A methionine sits on a helix of our target, a spot of grease among aspartates and glutamates. The target is an MmcQ/YjbR family DNA-binding protein from Hyphomicrobiales, possibly just one domain of it, and the binder is an antibody Fv. Every structure and outcome here is a model's prediction, untested at the bench.

Here is the target: MTYEEVRRIALAWPGVEDGTSYGTPALKIKGKFFTRLKEDGDSLVIKDVDPDERDMLMEASPDIFYITDHYKGWPMVLIRLSKAHPQQVKPLLFRSWKATAPKRLVKAFEEQAQAR

And here is our starting design: VH: EVKLHQSGAELVNPGASVKISCKAPGYDYLVNVLEWVKQRPGHGLEWIGEIWLDNGKTNYNEKFKDKATFTADTSSNTAYMQLSSLTSDDSAVYYCAKTRARYWGQGTTVTVSS VL: DIELTQSPSSMYASLGERVTITCKASQDIDYSLNWFQQKPGKSPKTLIYHTNYLMDGVPSRFSGSGSGQDYSLIISSLEFEDMGIYYCLQSRSYPRTFGGGTKLELK

Computed backbone of the complex, before any changes:
């Protein structure tokens, strides 16, 4: 998948907005960091992935999920978008959105989804 | 809070087989792995192996590859371990665990009698 | 297989004492180390995962540290409820392996 597909998925969620971080395209939620594209144009930074889950993802799909030393101290994982499928990426983005967004927005979104 | 529920204690004859279950709650993880651990006095804790609930992939400790067989029912988030050709050395408490042994089941005691 | 060597194998400590338990791996395990406690007749309870991440509901007197091959569990001020056996576990390599345990008893 591509960063544009990431944007399209995530911008559908309340509070998500375009921005930049470290000179590359990023998404924010009400001003808070959410995700960004790395300078290689292919690697997406996913937050709210604890070290054990990260290690399990890398064991399952090492061609998709990886980490560099910079991220070892953070609950984050890197995704090679060119190797990833939306089915792998969307659930991780959604969980991080729920963890980052104001609780009022999350509650309203989930209530609307249940009424359908 | 994760709670793993294991099947009850087993008293079995030498040479028989036993099948232990472990039910985990659902998660929103992309990767759902259950692990099995053996504990007996004088031998400490031994990692038997793991099963990946979503795809059925298994990783066995070489020591147990001819003793234990893992299966899973992904619709119920339940893993199974079958122990075959039981001997007295197989008498132990068996735990299931999840997320790199971050969460533990209550244990299942297997007693192999004559 | 990665061998984990815990020290001490047993100890006595007084209430309020600072307790340190160590786990040495036979090779670099890159922070992939958990600490858990087991009380008699009970299942294990993980206290710390990935070197220094505290499980929810675990008292803040517990902490972990280390890197490479050398890891420690620290209890800043021992309480009566902290008695039991403490184990380390590495998840860096297959098979996963456990330390031999450290029995902590009240003096």
């Amino acid at each position: 998948m591509t960063y544009e597909e990431v944007r399209r998925i995530a911008l559908a969620w309340p509070g998500v907005e375009d921005g930049t971080s470290y000179g590359t395209p990023a998404l924010k939620i009400k001003g808070k960091f959410f995700t960004r594209l790395k300078e290689d144009g292919d690697s997406l930074v996913i937050k709210d992935v604890d070290p054990d889950e990260r290690d399990m993802l890398m064991e399952a799909s090492p061609d998709i999920f990886y980490i560099t030393d910079h991220y070892k101290g953070w609950p984050m994982v890197l995704i090679r978008l060119s190797k990833a499928h939306p089915q792998q990426v969307k659930p991780l983005l959604f969980r991080s959105w729920k963890a980052t967004a104001p609780k009022r927005l999350v509650k309203a979104f989930e209530e609307q989804a249940q009424a359908r | 809070e994760v709670k793993l529920h294991q099947s009850g204690a087993e008293l079995v004859n030498p040479g028989a087989s036993v099948k232990i279950s472990c039910k985990a709650p659902g998660y929103d993880y992309l990767v759902n792995v259950l692990e099995w651990v053996k504990q007996r006095p004088g031998h400490g804790l031994e990692w038997i192996g793991e099963i990946w609930l979503d795809n059925g992939k298994t990783n066995y400790n070489e020591k147990f590859k001819d003793k234990a067989t893992f299966t899973a029912d992904t619709s119920s988030n339940t893993a199974y371990m079958q122990l075959s050709s039981l001997t007295s050395d197989d008498s132990a408490v068996y735990y299931c665990a999840k997320t790199r042994a971050r969460y533990w089941g209550q244990g299942t005691t297997v007693t192999v009698s004559s | 297989d990665i061998e984990l060597t815990q020290s001490p194998s047993s100890m006595y400590a007084s209430l309020g004492e600072r307790v340190t338990i160590t786990c040495k791996a036979s090779q670099d395990i890159d922070y992939s180390l958990n600490w858990f406690q087991q009380k008699p007749g009970k299942s294990p309870k993980t206290l710390i995962y990935h070197t220094n991440y505290l499980m929810d509901g675990v008292p803040s007197r517990f902490s972990g540290s280390g890197s490479g091959q050398d890891y420690s569990l620290i209890i800043s001020s021992l309480e009566f409820e902290d008695m039991g056996i403490y184990y380390c576990l590495q998840s860096r390599s297959y098979p996963r392996t456990f330390g031999g345990g450290t029995k902590l008893e009240l003096k």

Numbering runs sequentially along each chain. HC and LC mark the antibody's heavy and light chains; unmarked residues belong to the target.

At the outset, HC Val31 and HC Val33 rest against that methionine, Met56. HC Trp52 covers Met56, Glu59 and Ala60, while HC Leu30 lies against Leu57 and Leu92. This is our working design, and each mutant is built on, and compared with, the best so far.

Should the binder carry HC Arg100Asn, its predicted affinity falls sharply. This CDR-H3 arginine lies against Asp52 and forms a salt bridge with Asp55. Asparagine is short and neutral, so the lost charge pair is a likely cause, although the mutant cannot be docked reliably enough to check.

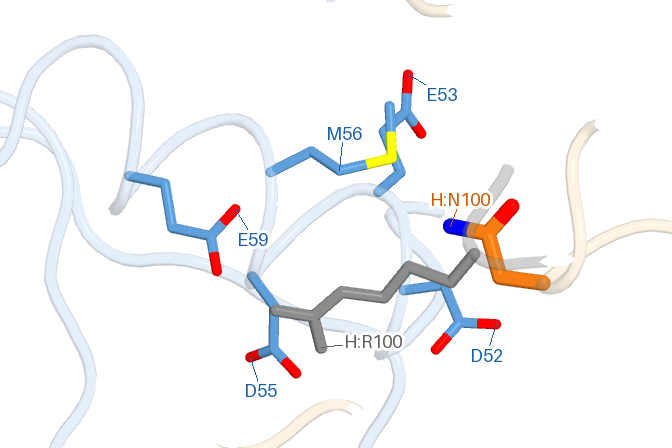
HC Arg100Asn is overlaid on the earlier pose near Asp52 and Asp55, with the old side chain gray, the new one orange and target residues blue. The close-ups each come from a single predicted structure, whose polar contacts are dashed; a bond that most other predictions lack is treated as absent in the text.

Judged against the working design, HC Tyr29Lys with LC Tyr49Asp confers much weaker predicted binding. The HC tyrosine lies against Glu53 and Arg95; the LC one, in the framework, grazes Asp50 and Asp52. The new pose is uncertain, but lysine beside arginine, or aspartate beside aspartates, could each repel.

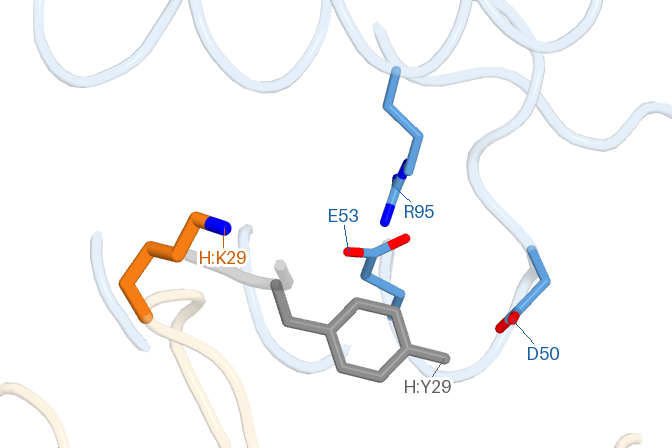
HC Tyr29Lys is overlaid near Glu53 and Arg95.

With HC Arg102Gln and LC Arg96Ile introduced, modelled affinity falls. HC Arg102, in CDR-H3, forms salt bridges with Asp50 and Asp52, which glutamine cannot. LC Arg96 has no lasting target contact, but without a trustworthy pose we cannot clear it.

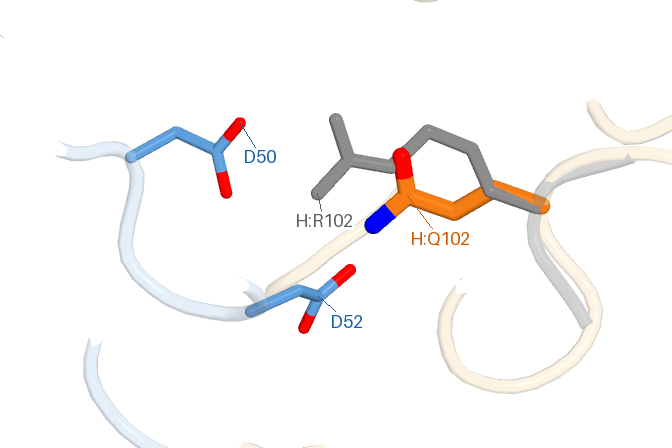
HC Arg102Gln is overlaid beside Asp50 and Asp52.

We evaluate HC Thr99Glu with LC Arg96Thr, and the prediction is strongly unfavorable. HC Thr99 only brushes Asp52 and Met56. The model cannot place this mutant, though adding an acid and removing a base plausibly both suit an acidic surface poorly.

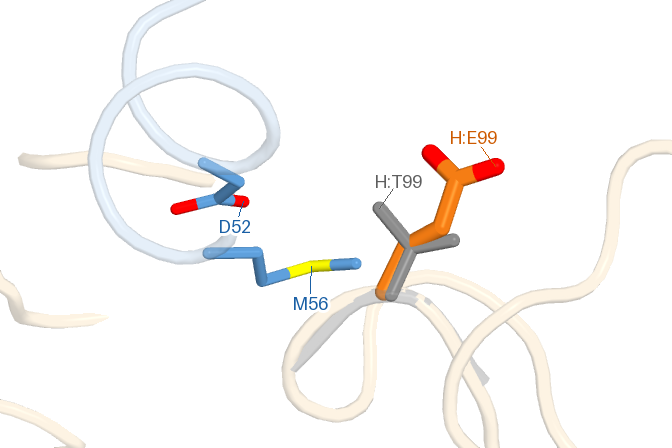
HC Thr99Glu is overlaid beside Asp52 and Met56.

Should the binder carry HC Asp28Glu and LC Tyr53Asp, its affinity is expected to fall. The first lengthens an acid at the fringe, near Arg95. The second removes a CDR-L2 ring from Pro51, and aromatic rings pack well against proline. That is my suspect, though the new geometry is unresolved.

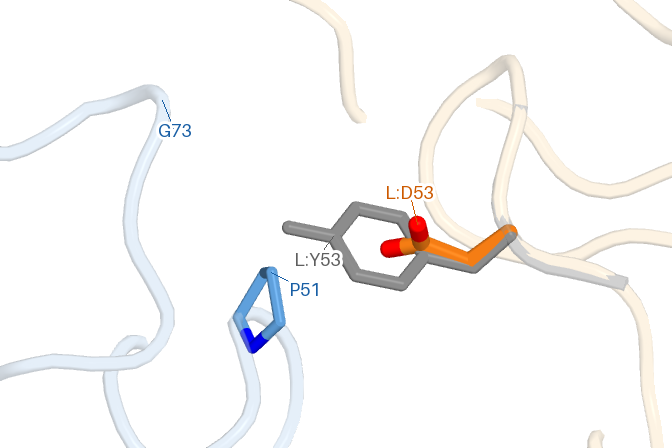
LC Tyr53Asp is overlaid near Pro51 and Gly73.

Against the working design, HC Thr99Asp with HC Arg100Gly confers greatly diminished predicted binding. No dependable pose emerges. An acid arrives near Asp52 just as the partner of Asp55 disappears, and glycine may also loosen the loop.

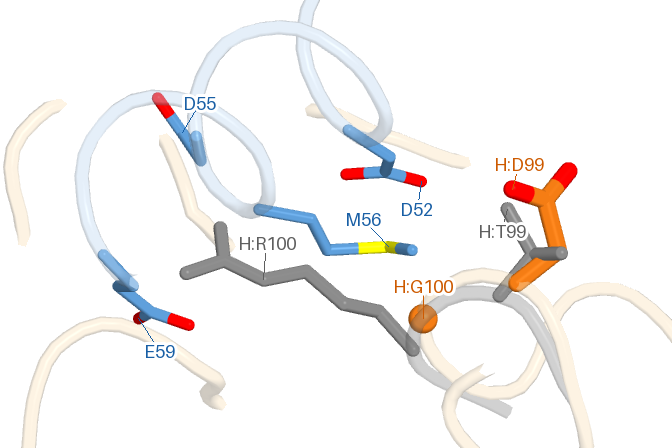
HC Thr99Asp and HC Arg100Gly are overlaid near Asp52, Asp55 and Met56.

With HC Arg102Thr and LC Ser91Arg introduced, computed affinity drops steeply. Threonine gives up the charge pairing with Asp50 and Asp52. The added arginine, at a CDR-L3 position with no regular target contact, does not rescue it and may do harm; the docking is too uncertain to say.

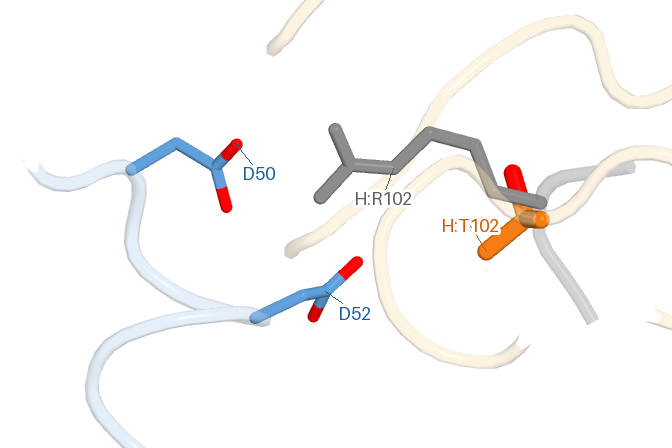
HC Arg102Thr is overlaid beside Asp50 and Asp52.

For HC Val31Trp with LC Asn34Phe, the model's call is unfavorable. The CDR-H1 valine fits against Met56 and Leu57, and the asparagine skims Asp52. Either large ring might crowd the interface, but we have no reliable pose to confirm it.

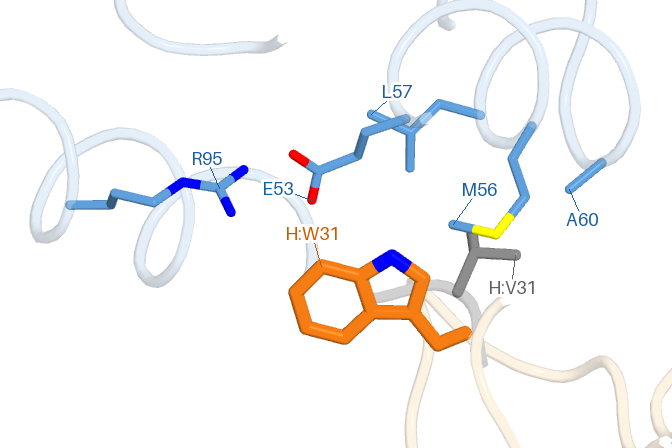
HC Val31Trp is shown with Met56, Leu57 and Ala60.

Give the binder HC Arg102Tyr and LC His50Trp, and its predicted affinity falls. Again Asp50 and Asp52 lose their positive partner, while a bulkier ring replaces the histidine against Pro51. The placement is doubtful, and either mutation could be responsible.

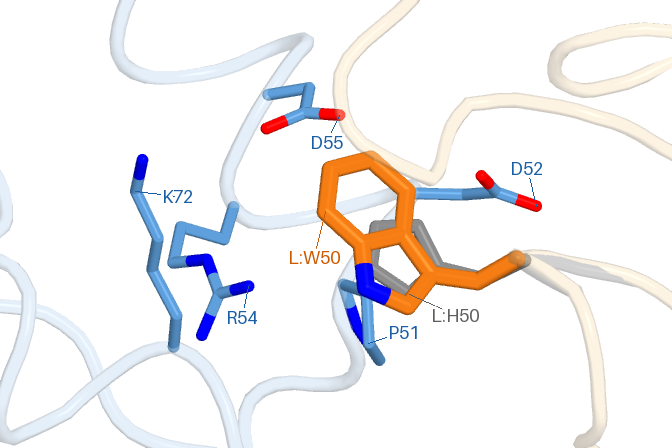
LC His50Trp is overlaid near Pro51, Asp52 and Asp55.

Judged against the working design, HC Arg100Lys with LC Tyr53Trp confers improved predicted binding. Lysine preserves the salt bridge to Asp55 and the contact with Asp52, and now touches Met56. Tryptophan stays on Pro51 and extends to Pro75. Elsewhere, LC Tyr94 settles against Glu59, although HC Glu50 also comes uncomfortably near that acid. Retained charge and a broader ring may both contribute, and we carry both forward.

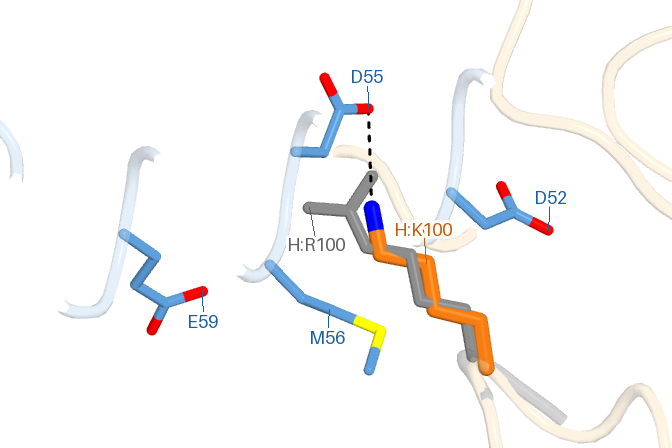
HC Arg100Lys is shown with Asp52, Asp55 and Met56.

With LC Ser32Arg introduced, modelled affinity rises. The CDR-L1 serine hardly reaches Asp55, whereas arginine forms a salt bridge with it. That apparently outweighs the loss of the bridge between LC Asp30 and Lys72. This mutation stands alone, so it earns the credit and joins the working design.

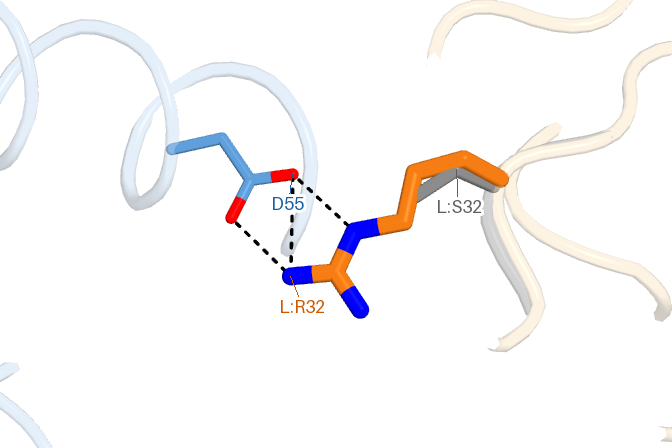
LC Ser32Arg is shown beside Asp55.

We evaluate LC Tyr49Asn, and the prediction is unfavorable. Tyrosine by now rests on Asp50; asparagine hydrogen-bonds to it and also touches Asp52, which gains a hydrogen bond from LC Asn34. But HC Lys100 loses its salt bridge to Asp55, and HC Arg102 its bridge to Asp52. The new polar contacts seem a poor trade.

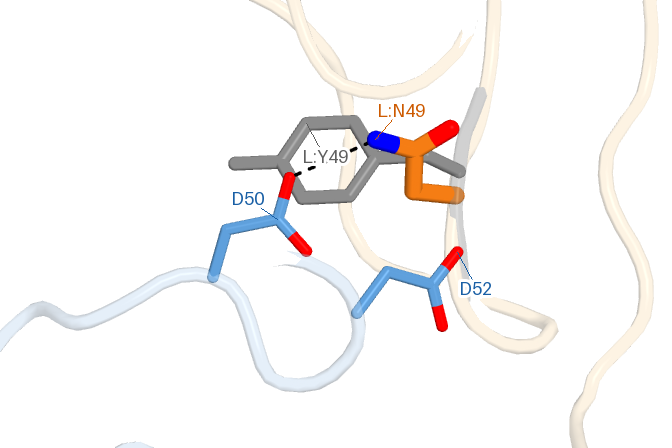
LC Tyr49Asn is shown with Asp50 and Asp52, the old binder overlaid on the new pose.

Should the binder carry HC Arg102Pro and LC Arg32Leu, its affinity is expected to plunge. No convincing pose remains. Together they remove charge partners of Asp50, Asp52 and Asp55, and proline may distort CDR-H3 besides.

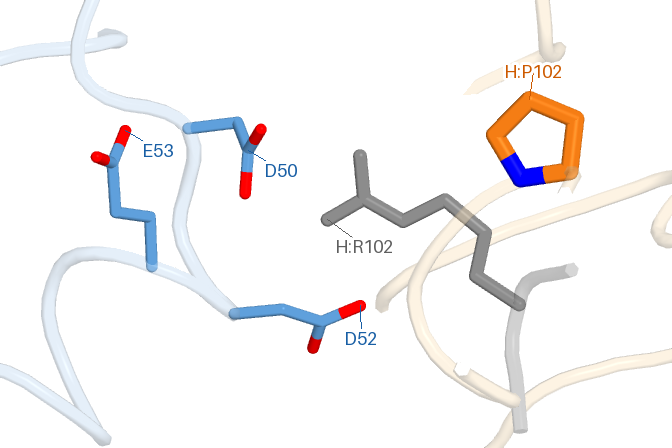
HC Arg102Pro is overlaid near Asp50, Asp52 and Glu53.

Against the working design, HC Asp54Asn with HC Lys57Arg confers essentially no change in predicted binding. In CDR-H2, HC position 54 makes no steady contact either way. HC Lys57 already pairs with Glu59, and arginine keeps that bridge while adding some packing. Either base seems to serve, and we keep the working design.

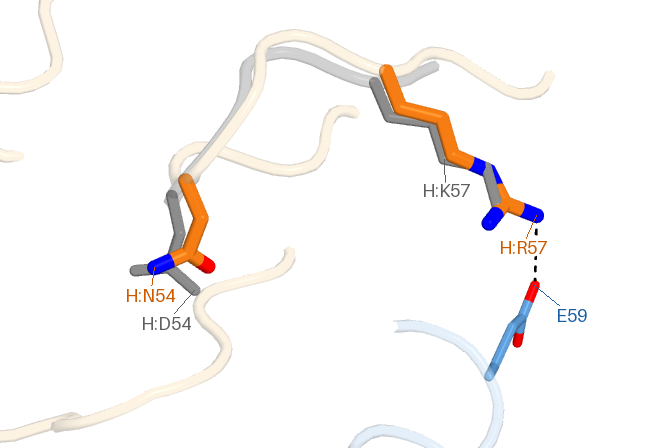
HC Lys57Arg and HC Asp54Asn are shown with Glu59.

With LC Tyr94Ser introduced, computed affinity falls. The CDR-L3 tyrosine both hydrogen-bonds to Glu59 and lies against it; serine keeps a hydroxyl but evidently lacks the reach. HC Trp52 also lets go of Glu59 and Ala60, and HC Lys100 switches from Asp55 to Glu59, so the tyrosine may help organize this whole edge.

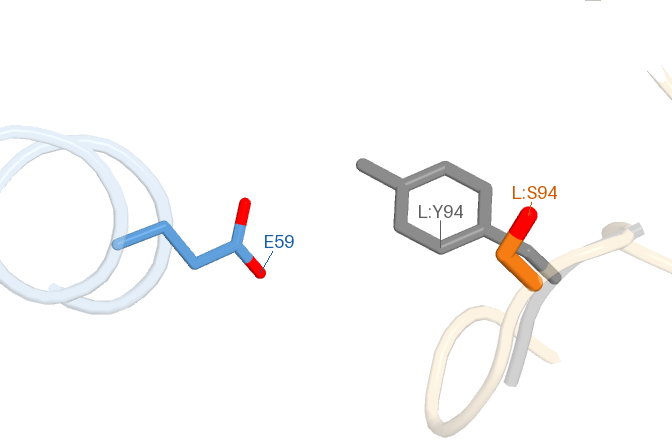
LC Tyr94Ser is shown beside Glu59.

For HC Ala101Leu with LC Ile29Val, the model's call is favorable. Neither position holds a contact with the target, before or after. Neighboring HC Lys100 gains packing against Asp55 and Met56, which suggests an indirect effect on loop shape, but the contacts do not tell us which mutation matters. Both enter the working design.

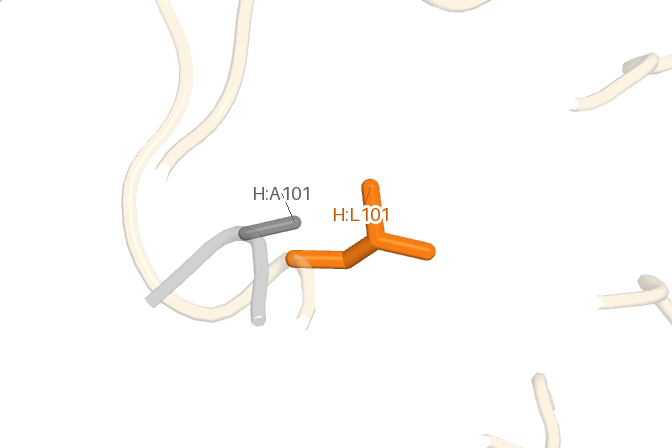
HC Ala101Leu is shown with no target residue close enough to draw.

Should the binder carry HC Asp54Asn and LC Leu33Val, its predicted affinity holds about steady. Old and new side chains alike make no lasting contact with the target, and the working design stays as it is.

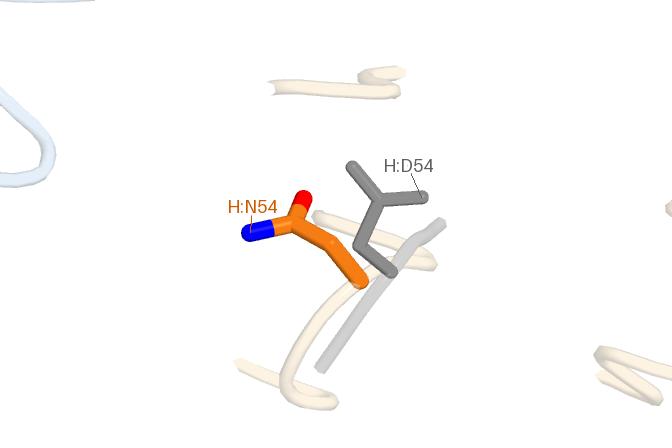
HC Asp54Asn is shown with no target residue in range.

Our best design therefore carries HC Arg100Lys, HC Ala101Leu, LC Ile29Val, LC Ser32Arg and LC Tyr53Trp. It is predicted to bind far better than the start, with moderate confidence in the modelled interface.

Here is its sequence: VH: EVKLHQSGAELVNPGASVKISCKAPGYDYLVNVLEWVKQRPGHGLEWIGEIWLDNGKTNYNEKFKDKATFTADTSSNTAYMQLSSLTSDDSAVYYCAKTKLRYWGQGTTVTVSS VL: DIELTQSPSSMYASLGERVTITCKASQDVDYRLNWFQQKPGKSPKTLIYHTNWLMDGVPSRFSGSGSGQDYSLIISSLEFEDMGIYYCLQSRSYPRTFGGGTKLELK

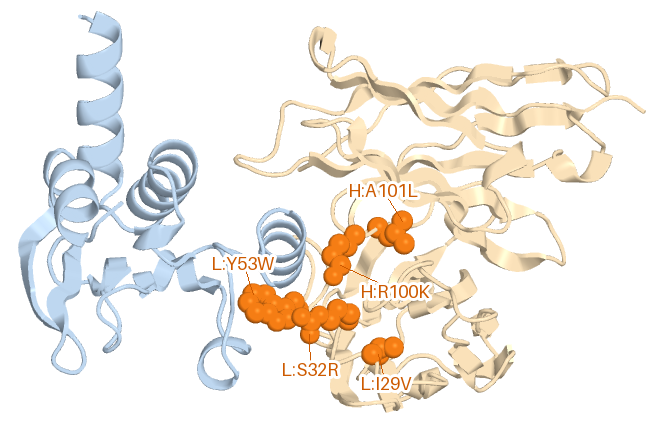
The final complex has the target in pale blue, the binder in pale orange and the mutated side chains as orange spheres.

So what does this target want? Above all, the predictions favor long, positive side chains facing its acids: arginine at HC 102 for Asp50 and Asp52, and lysine at HC 100 with arginine at LC 32 for Asp55. Glu59 suits a base at HC 57 and tyrosine at LC 94.

Around those charges, the models retain compact hydrophobic residues at HC 30, 31 and 33 over Met56 and Leu57, and tryptophan at HC 52 against Glu59 and Ala60. They favor tyrosine at LC 49 beside Asp50, and a broad ring at LC 53 across Pro51, Trp74 and Pro75.

They disfavor stripping those positive charges, shrinking the tyrosines at LC 49 and LC 94, and gaining hydrogen bonds at the expense of salt bridges. More tentatively, since these come only from paired mutations, they warn against new acids near Asp50 and Asp52, and against bulky rings at HC 31 or LC 34.